A lysine, carrying a positive charge on a β-strand amid greasy side chains, was the most distinctive residue of this site. It belonged to the target, a putative quinol monooxygenase from Alphaproteobacteria, and the binder was a nanobody of 114 residues. Nothing was measured in a lab, so every structure and every effect on binding here is a computed prediction.

Target sequence: MTQRDQLTAAEIRLIAIVQAKPGHEEAVADILKGAVELSRNEEGCLEYSLHRDREAAGRFVFIECWANADALAAHEQTAHFLHLGELLPQHIDGAVDILKLQSLY

Starting nanobody: QVQLVESGGGLVQVGGSLRLSCVVSGSFDSIAKMGWYRQAPGKRREMVADIVSSIFTSYAGSVKGRFTISRDNAKKTSYLQMNNVKPEDTGVYYCRLTDDDDYWGQGTQVTVSS

Predicted structure:
Amino acid sequence: MTQRDQLTAAEIRLIAIVQAKPGHEEAVADILKGAVELSRNEEGCLEYSLHRDREAAGRFVFIECWANADALAAHEQTAHFLHLGELLPQHIDGAVDILKLQSLY
Amino acid sequence: QVQLVESGGGLVQVGGSLRLSCVVSGSFDSIAKMGWYRQAPGKRREMVADIVSSIFTSYAGSVKGRFTISRDNAKKTSYLQMNNVKPEDTGVYYCRLTDDDDYWGQGTQVTVSS
Repeated sequence: MTQRDQLTAAEIRLIAIVQAKPGHEEAVADILKGAVELSRNEEGCLEYSLHRDREAAGRFVFIECWANADALAAHEQTAHFLHLGELLPQHIDGAVDILKLQSLY
Repeated sequence: QVQLVESGGGLVQVGGSLRLSCVVSGSFDSIAKMGWYRQAPGKRREMVADIVSSIFTSYAGSVKGRFTISRDNAKKTSYLQMNNVKPEDTGVYYCRLTDDDDYWGQGTQVTVSS
């Protein structure tokens, strides 16, 4: 293991999946885009990128990596994160799905 | 080991209110999914409400507008506020935590009477 691999032991890697209601795809895209730059600037944010499923235009995916659980918890208290909770419910189907990941290689 | 303990169940009159609590012992991630499920006699356990990351909530249609799920990560507690209860809300209420593993509480009885 490298020194970097040992420092990554506390990292939180996750995928967040957002499914837009039919006809709300562009509204969701705009809402989600609004959080990206601010999230990337947070202390402890190692990766934060927004993606759209190429075969399901209403499915959006965040790929995230946080330095540790405290960094993720702080992210969830930011104005830009809380703003997502205010805007998204009327435009999405169901809850946001989160996959917490373990790196295999 | 993570354990979940529900409390707050009991007898409540139609139209009344009741607040259920679920205390989690052990550690869980702030992104863990917490939920409330219920089971009436002779029926399958059904989802009532879910909450992810303290702000993303989802409700069964039959309780939307009447029930509110919330969580307090500092207290490791999930809450289900039940308002304007109906006889159909009678059942055993279970809290659920989905993190690395899937955990259930023992259940708390809610009985709605007229």

Numbering runs sequentially along each chain and follows no antibody scheme. At the outset, the nanobody's Asp29, Asp99 and Asp100 formed salt bridges with that lysine, the target's Lys100. The binder's Ser30 and Ser53 hydrogen-bonded to Glu76 on a target helix, while its Ile31, Val52, Ile55 and Phe56 covered hydrophobic surface. Each mutant was made from, and compared with, the best design so far, called the parent sequence. All substitutions were in the nanobody.

Asp29→Leu, in CDR1, was predicted to strengthen binding. The aspartate had paired with the target's Lys100, whereas leucine lay against the target's Ile12. Elsewhere, the binder's Asp99 gained a backbone hydrogen bond to Lys100, and its Ile55 lost contact with the target's Leu82. With other aspartates still serving the lysine, a hydrophobic contact was probably worth more than the salt bridge. This mutant became the parent sequence.

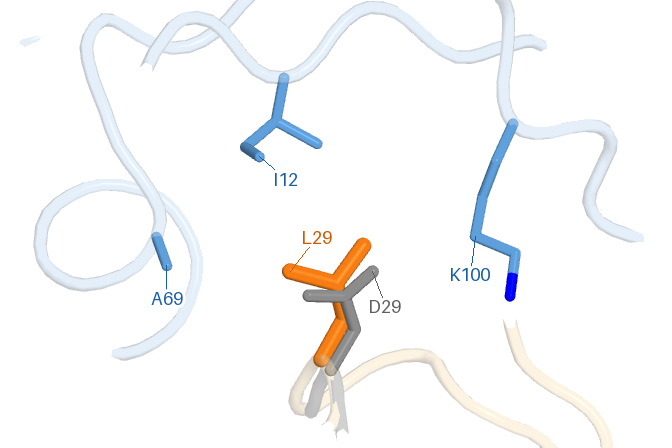
Asp29→Leu near the target's Ile12, Ala69 and Lys100, with the old side chain gray, the new one orange and target residues blue. Only one of the repeated predictions is pictured each time, with dashes for its possible hydrogen bonds; some don't hold up in repeat predictions, and the text doesn't count them.

Ser53→Lys in CDR2, with Asp99→Gln in CDR3, lowered predicted affinity. The serine had bonded to the target's Glu76 and the aspartate to its Lys100, but the mutant could not be placed reliably. Glutamine cannot form a salt bridge, which may have mattered, although neither substitution could be blamed alone.

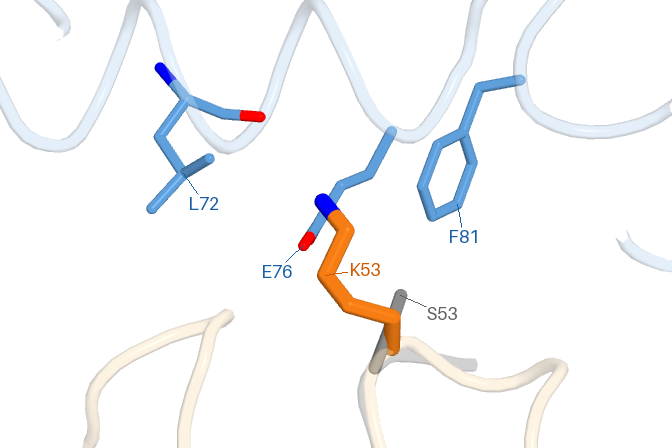
Ser53→Lys, laid onto the parent's pose, near the target's Leu72, Glu76 and Phe81.

With Ile31→Leu, in CDR1, predicted affinity fell sharply. Isoleucine had rested against the target's Leu72 and Lys100, and with leucine the binding position became uncertain. The two are isomers that branch at different carbons, so shape was the likely problem.

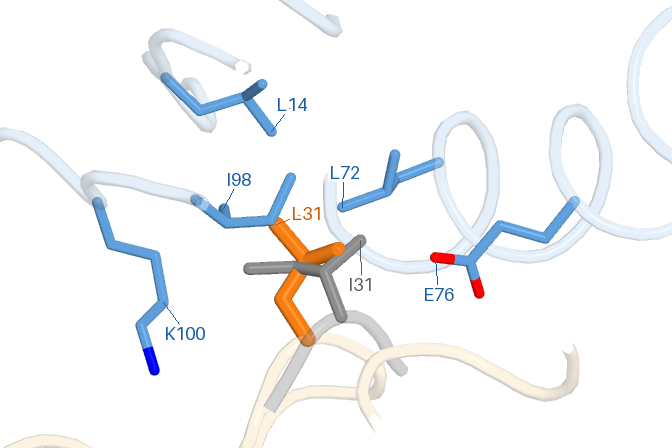
Ile31→Leu near the target's Leu14, Leu72, Glu76, Ile98 and Lys100.

Ile31→Val left predicted binding about the same. Valine kept the contacts with the target's Leu72 and Lys100 and also touched its Leu14 and Ile98. Like isoleucine, it branches at the β-carbon, which may have preserved the fit. The parent sequence kept isoleucine.

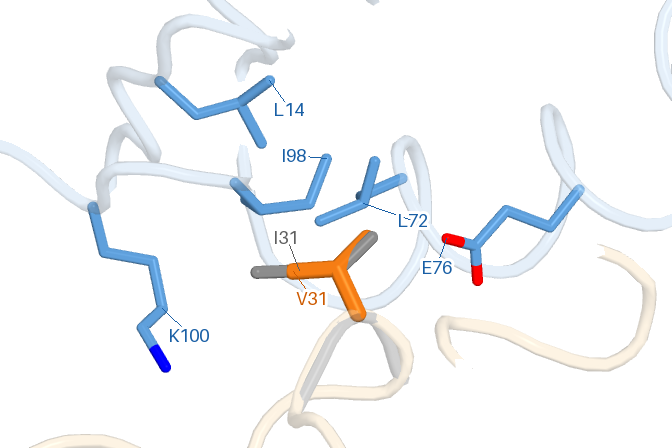
Ile31→Val near the target's Leu14, Leu72, Glu76, Ile98 and Lys100.

Asp99→Ile was predicted to weaken binding greatly. The aspartate had held the target's Lys100 through a salt bridge and a backbone hydrogen bond, and no dependable complex emerged without it. Since isoleucine offers a lysine no countercharge, this lone substitution suggested that the ion pair was an anchor.

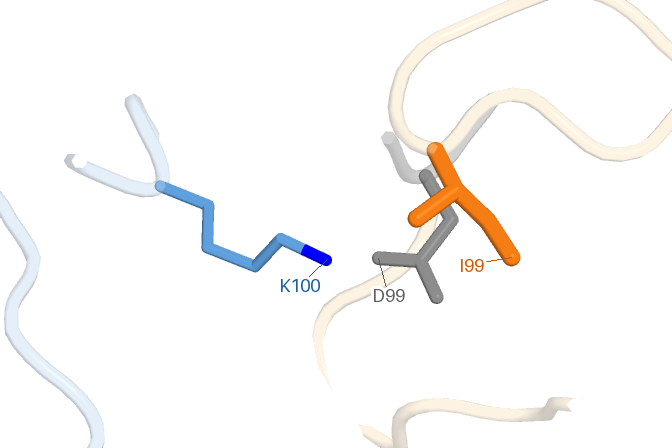
Asp99→Ile beside the target's Lys100.

Predicted affinity was lower for Ser30→Asn in CDR1 combined with Thr98→Val in CDR3. The serine had touched the target's Ala73 and bonded to its Glu76, while the threonine only grazed Lys100. The mutant's placement was unclear. The larger asparagine may have spoiled the hydrogen bond, but the two effects could not be separated.

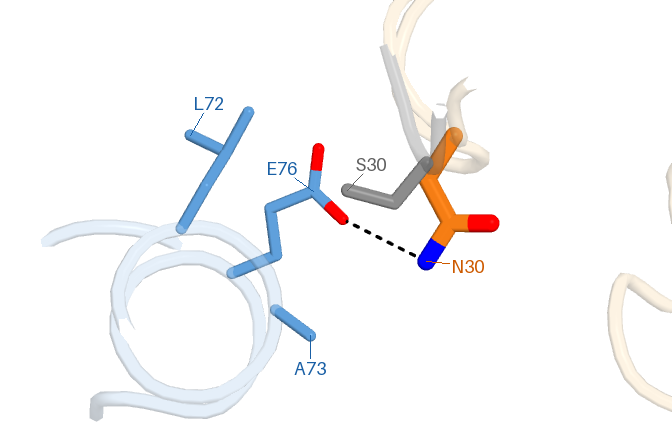
Ser30→Asn near the target's Leu72, Ala73 and Glu76.

Ile31→Thr with Ser53→Asn was also predicted to weaken binding. No trustworthy model showed what replaced the isoleucine's contacts or the serine's bond to the target's Glu76. Threonine keeps the β-branch but brings a hydroxyl toward the target's greasy Leu72, one plausible cost alongside the changed hydrogen-bond donor at binder position 53.

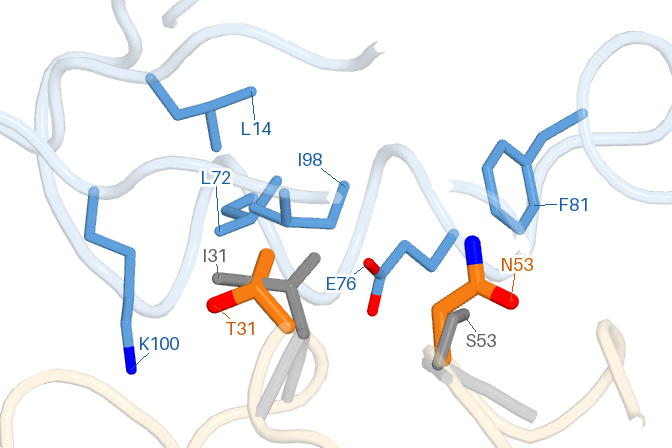
Ile31→Thr and Ser53→Asn, laid onto the parent's pose, near the target's Leu72, Glu76, Phe81 and Ile98.

Pairing Leu29→Phe with Ser53→Lys gave much lower predicted affinity. Both larger side chains replaced residues with established partners, the target's Ile12 and Glu76 respectively, and the nanobody found no convincing position. Lysine might seem a natural match for a glutamate, yet both mutants carrying it fared poorly, each with a second substitution clouding the cause.

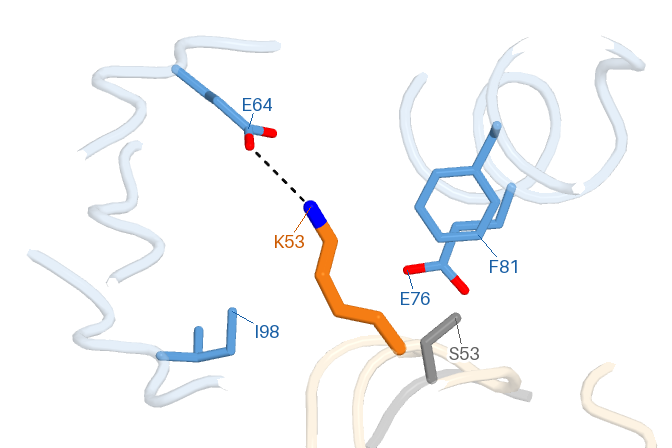
Ser53→Lys near the target's Glu64, Glu76, Phe81 and Ile98.

Ser30→Asp with Ile31→Val reduced predicted affinity. Valine made the same contacts as when tried alone. Aspartate still touched the target's Ala73, but put a negative charge near Glu76 in place of a hydrogen bond, and the binder's Asp99 lost its backbone bond to Lys100. Because valine alone had been neutral, repulsion from the aspartate was the likelier cause.

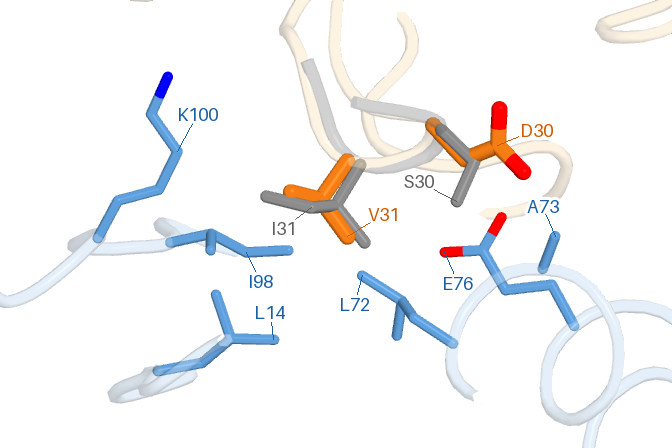
Ser30→Asp and Ile31→Val near the target's Leu14, Leu72, Ala73, Glu76, Ile98 and Lys100.

Phe28→Tyr in CDR1, together with Ser54→Thr in CDR2, raised predicted affinity. Neither position touched the target consistently before or after, so the contacts did not explain the gain. Both substitutions were carried into the new parent sequence.

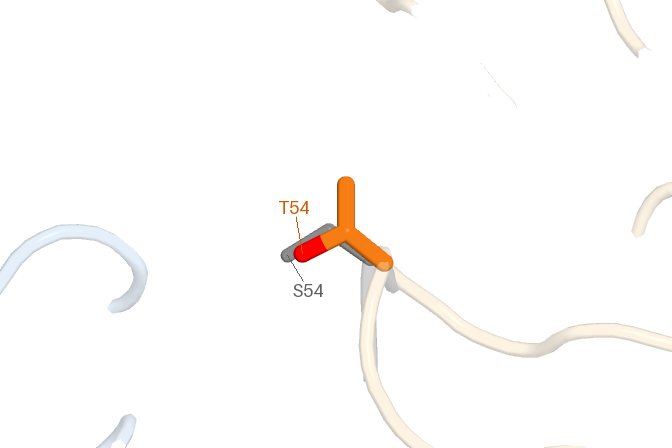
Ser54→Thr, with no target residue close enough to be drawn.

Ile31→Leu, tried on this new parent, was predicted to weaken binding. This time the complex could be modelled: leucine kept the target's Leu72 and reached its Glu76 and Ile98, but left Lys100. Touching new residues apparently did not make up for the altered fit.

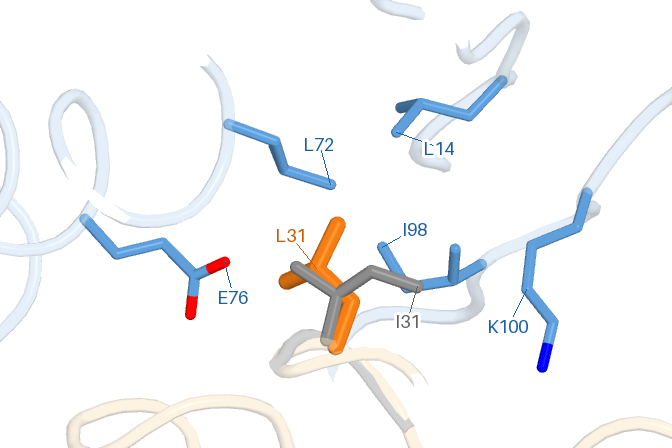
Ile31→Leu in the updated parent, near the target's Leu14, Leu72, Glu76, Ile98 and Lys100.

For Leu29→Arg with Ser58→Tyr in CDR2, predicted affinity was far lower. Leucine had been lying against the target's Ile12 and Lys100, and serine against its Ala95. The mutant's position was unresolved, but arginine could have repelled the lysine, and tyrosine could have crowded the alanine.

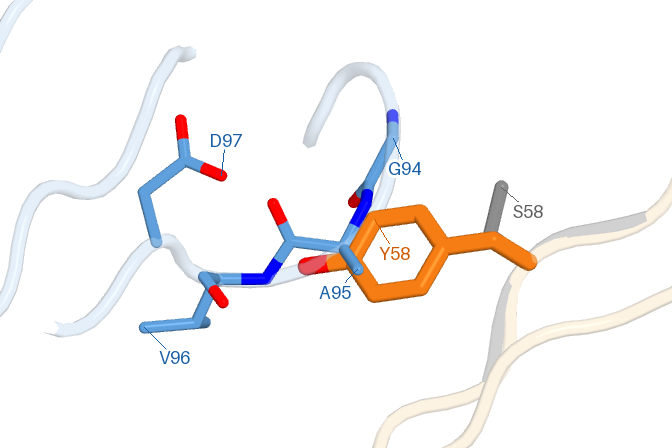
Ser58→Tyr, laid onto the parent's pose, near the target's Gly94, Ala95, Val96 and Asp97.

Leu29→Phe with Ser58→Asp was predicted to bind more weakly. Phenylalanine retained the contacts with the target's Ile12 and Lys100, and the binder's Ile31 gained one with Leu14. Aspartate touched the target's Gly94 instead of Ala95. These modest shifts did not reveal which substitution did the harm.

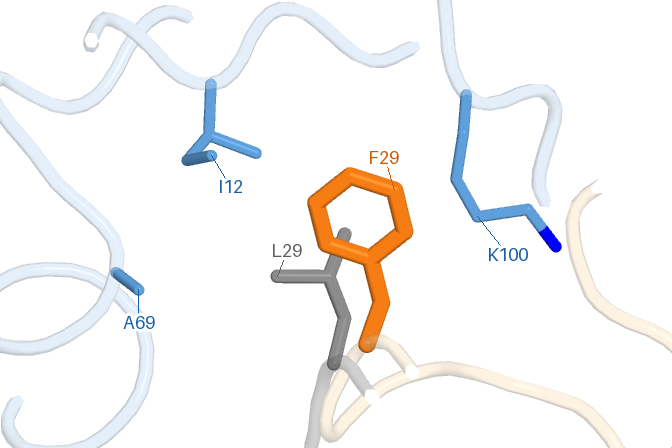
Leu29→Phe near the target's Ile12, Ala69 and Lys100.

A steep drop in predicted affinity followed Ser53→Glu with Asp100→Glu in CDR3. In the parent, the serine bonded to the target's Glu76 and touched Phe81, while the aspartate only brushed Lys100. The mutant gave no reliable arrangement. A new carboxylate facing Glu76 was the natural suspect, though it was not tested alone.

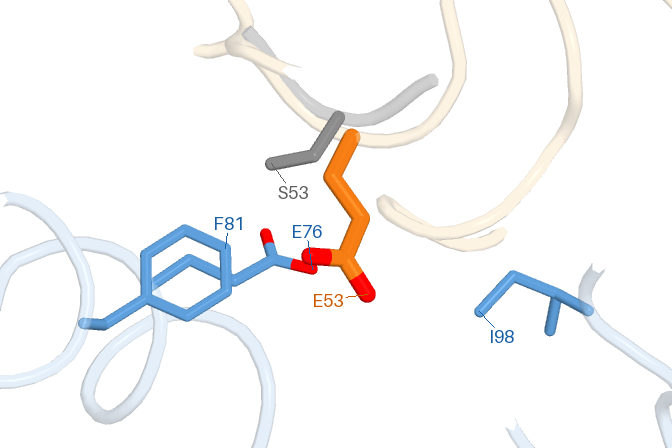
Ser53→Glu near the target's Glu76, Phe81 and Ile98.

Leu29→Trp with Ile31→Arg made little difference to predicted affinity. The nanobody, however, sat differently. Tryptophan had no lasting target contact, while arginine, away from the isoleucine's old partners, lay against the target's Gln77 and Leu82 and made a backbone hydrogen bond to Gln77. This said little about tolerance in the original orientation, and the parent sequence stayed.

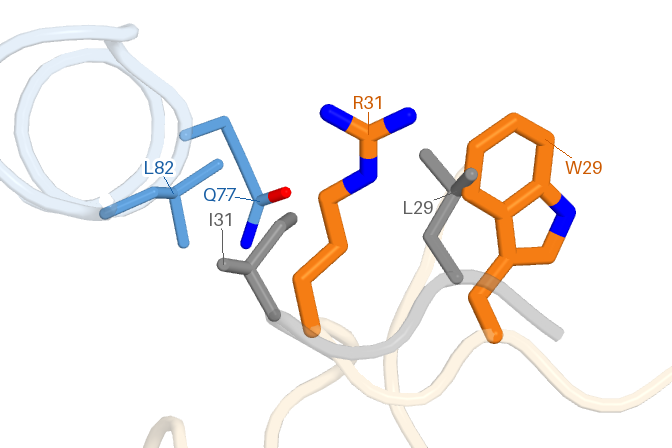
Leu29→Trp and Ile31→Arg near the target's Gln77 and Leu82, with the old binder laid onto the new pose.

Val52→Phe, in CDR2, was predicted to weaken binding severely. Valine had nestled against the target's Ile98, and with phenylalanine the nanobody could not be positioned with any certainty. Both are hydrophobic, so the ring was probably too big for the space.

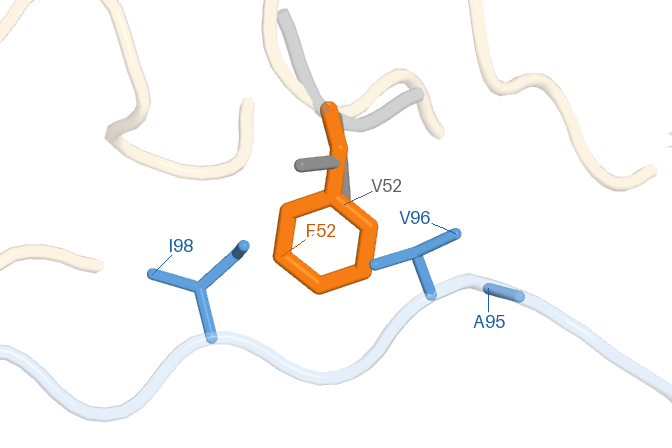
Val52→Phe near the target's Ala95, Val96 and Ile98.

Ser53→Arg with Thr98→Ile was predicted to strengthen binding. Where serine had hydrogen-bonded to the target's Glu76, arginine formed salt bridges with both Glu64 and Glu76 and still lay against Phe81. The new isoleucine made no consistent target contact. The binder's Thr54 now bonded to the Glu76 backbone and its Ile31 reached Leu14, while Val52 left the target's Ile98, Phe56 left Phe81, and Asp99 lost its backbone bond to Lys100. Arginine's broad guanidinium group can span carboxylates better than lysine's amine, making it the plausible, though unisolated, source of the gain. Both substitutions were kept.

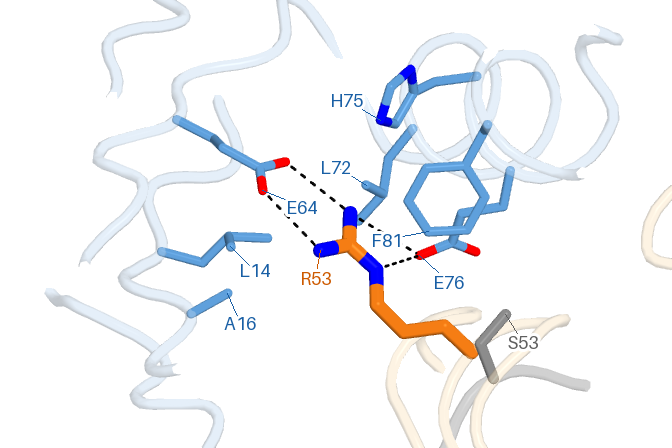
Ser53→Arg near the target's Leu14, Glu64, Leu72, His75, Glu76 and Phe81.

That mutant was the best design overall, carrying Phe28→Tyr, Asp29→Leu, Ser53→Arg, Ser54→Thr and Thr98→Ile. Its predicted affinity was far higher than the starting nanobody's, although confidence in the modelled interface was only moderate.

Final nanobody: QVQLVESGGGLVQVGGSLRLSCVVSGSYLSIAKMGWYRQAPGKRREMVADIVRTIFTSYAGSVKGRFTISRDNAKKTSYLQMNNVKPEDTGVYYCRLIDDDDYWGQGTQVTVSS

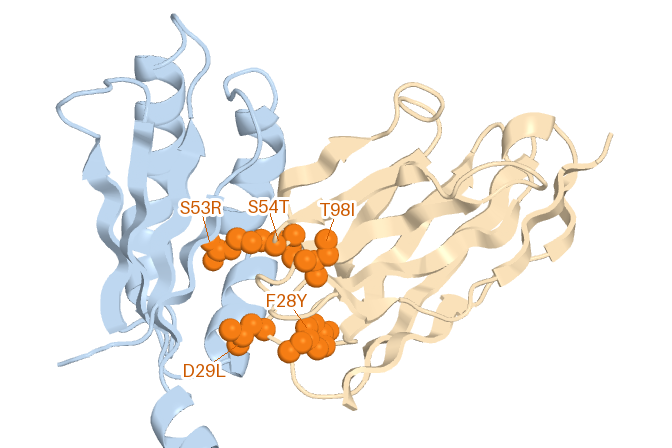
The final complex, with the target pale blue, the binder pale orange and side chains that differ from the start as orange spheres.

Taken together, the predictions favored a binder that met the target's charges and fitted closely over the greasy surface around them. The target's Lys100 called for an acid at binder position 99, supported by Asp100. Its Glu76 was best served by serine at binder position 30 and arginine at 53, which also reached Glu64, with further hydrogen bonds from the binder's Thr54 and framework Asn73.

The favored hydrophobic residues were leucine at binder position 29, against the target's Ile12, and isoleucine or valine at 31, against its Leu14, Leu72 and Ile98. The binder's Ile55 covered the helix around the target's Phe81, and its Phe56 met Leu88, Ile92 and Val96, though neither binder residue was varied. The predictions argued against losing the charge at binder position 99, placing leucine at 31 or a bulky ring at 52, and, on the evidence of paired substitutions, putting acids at 30 or 53, facing the target's Glu76.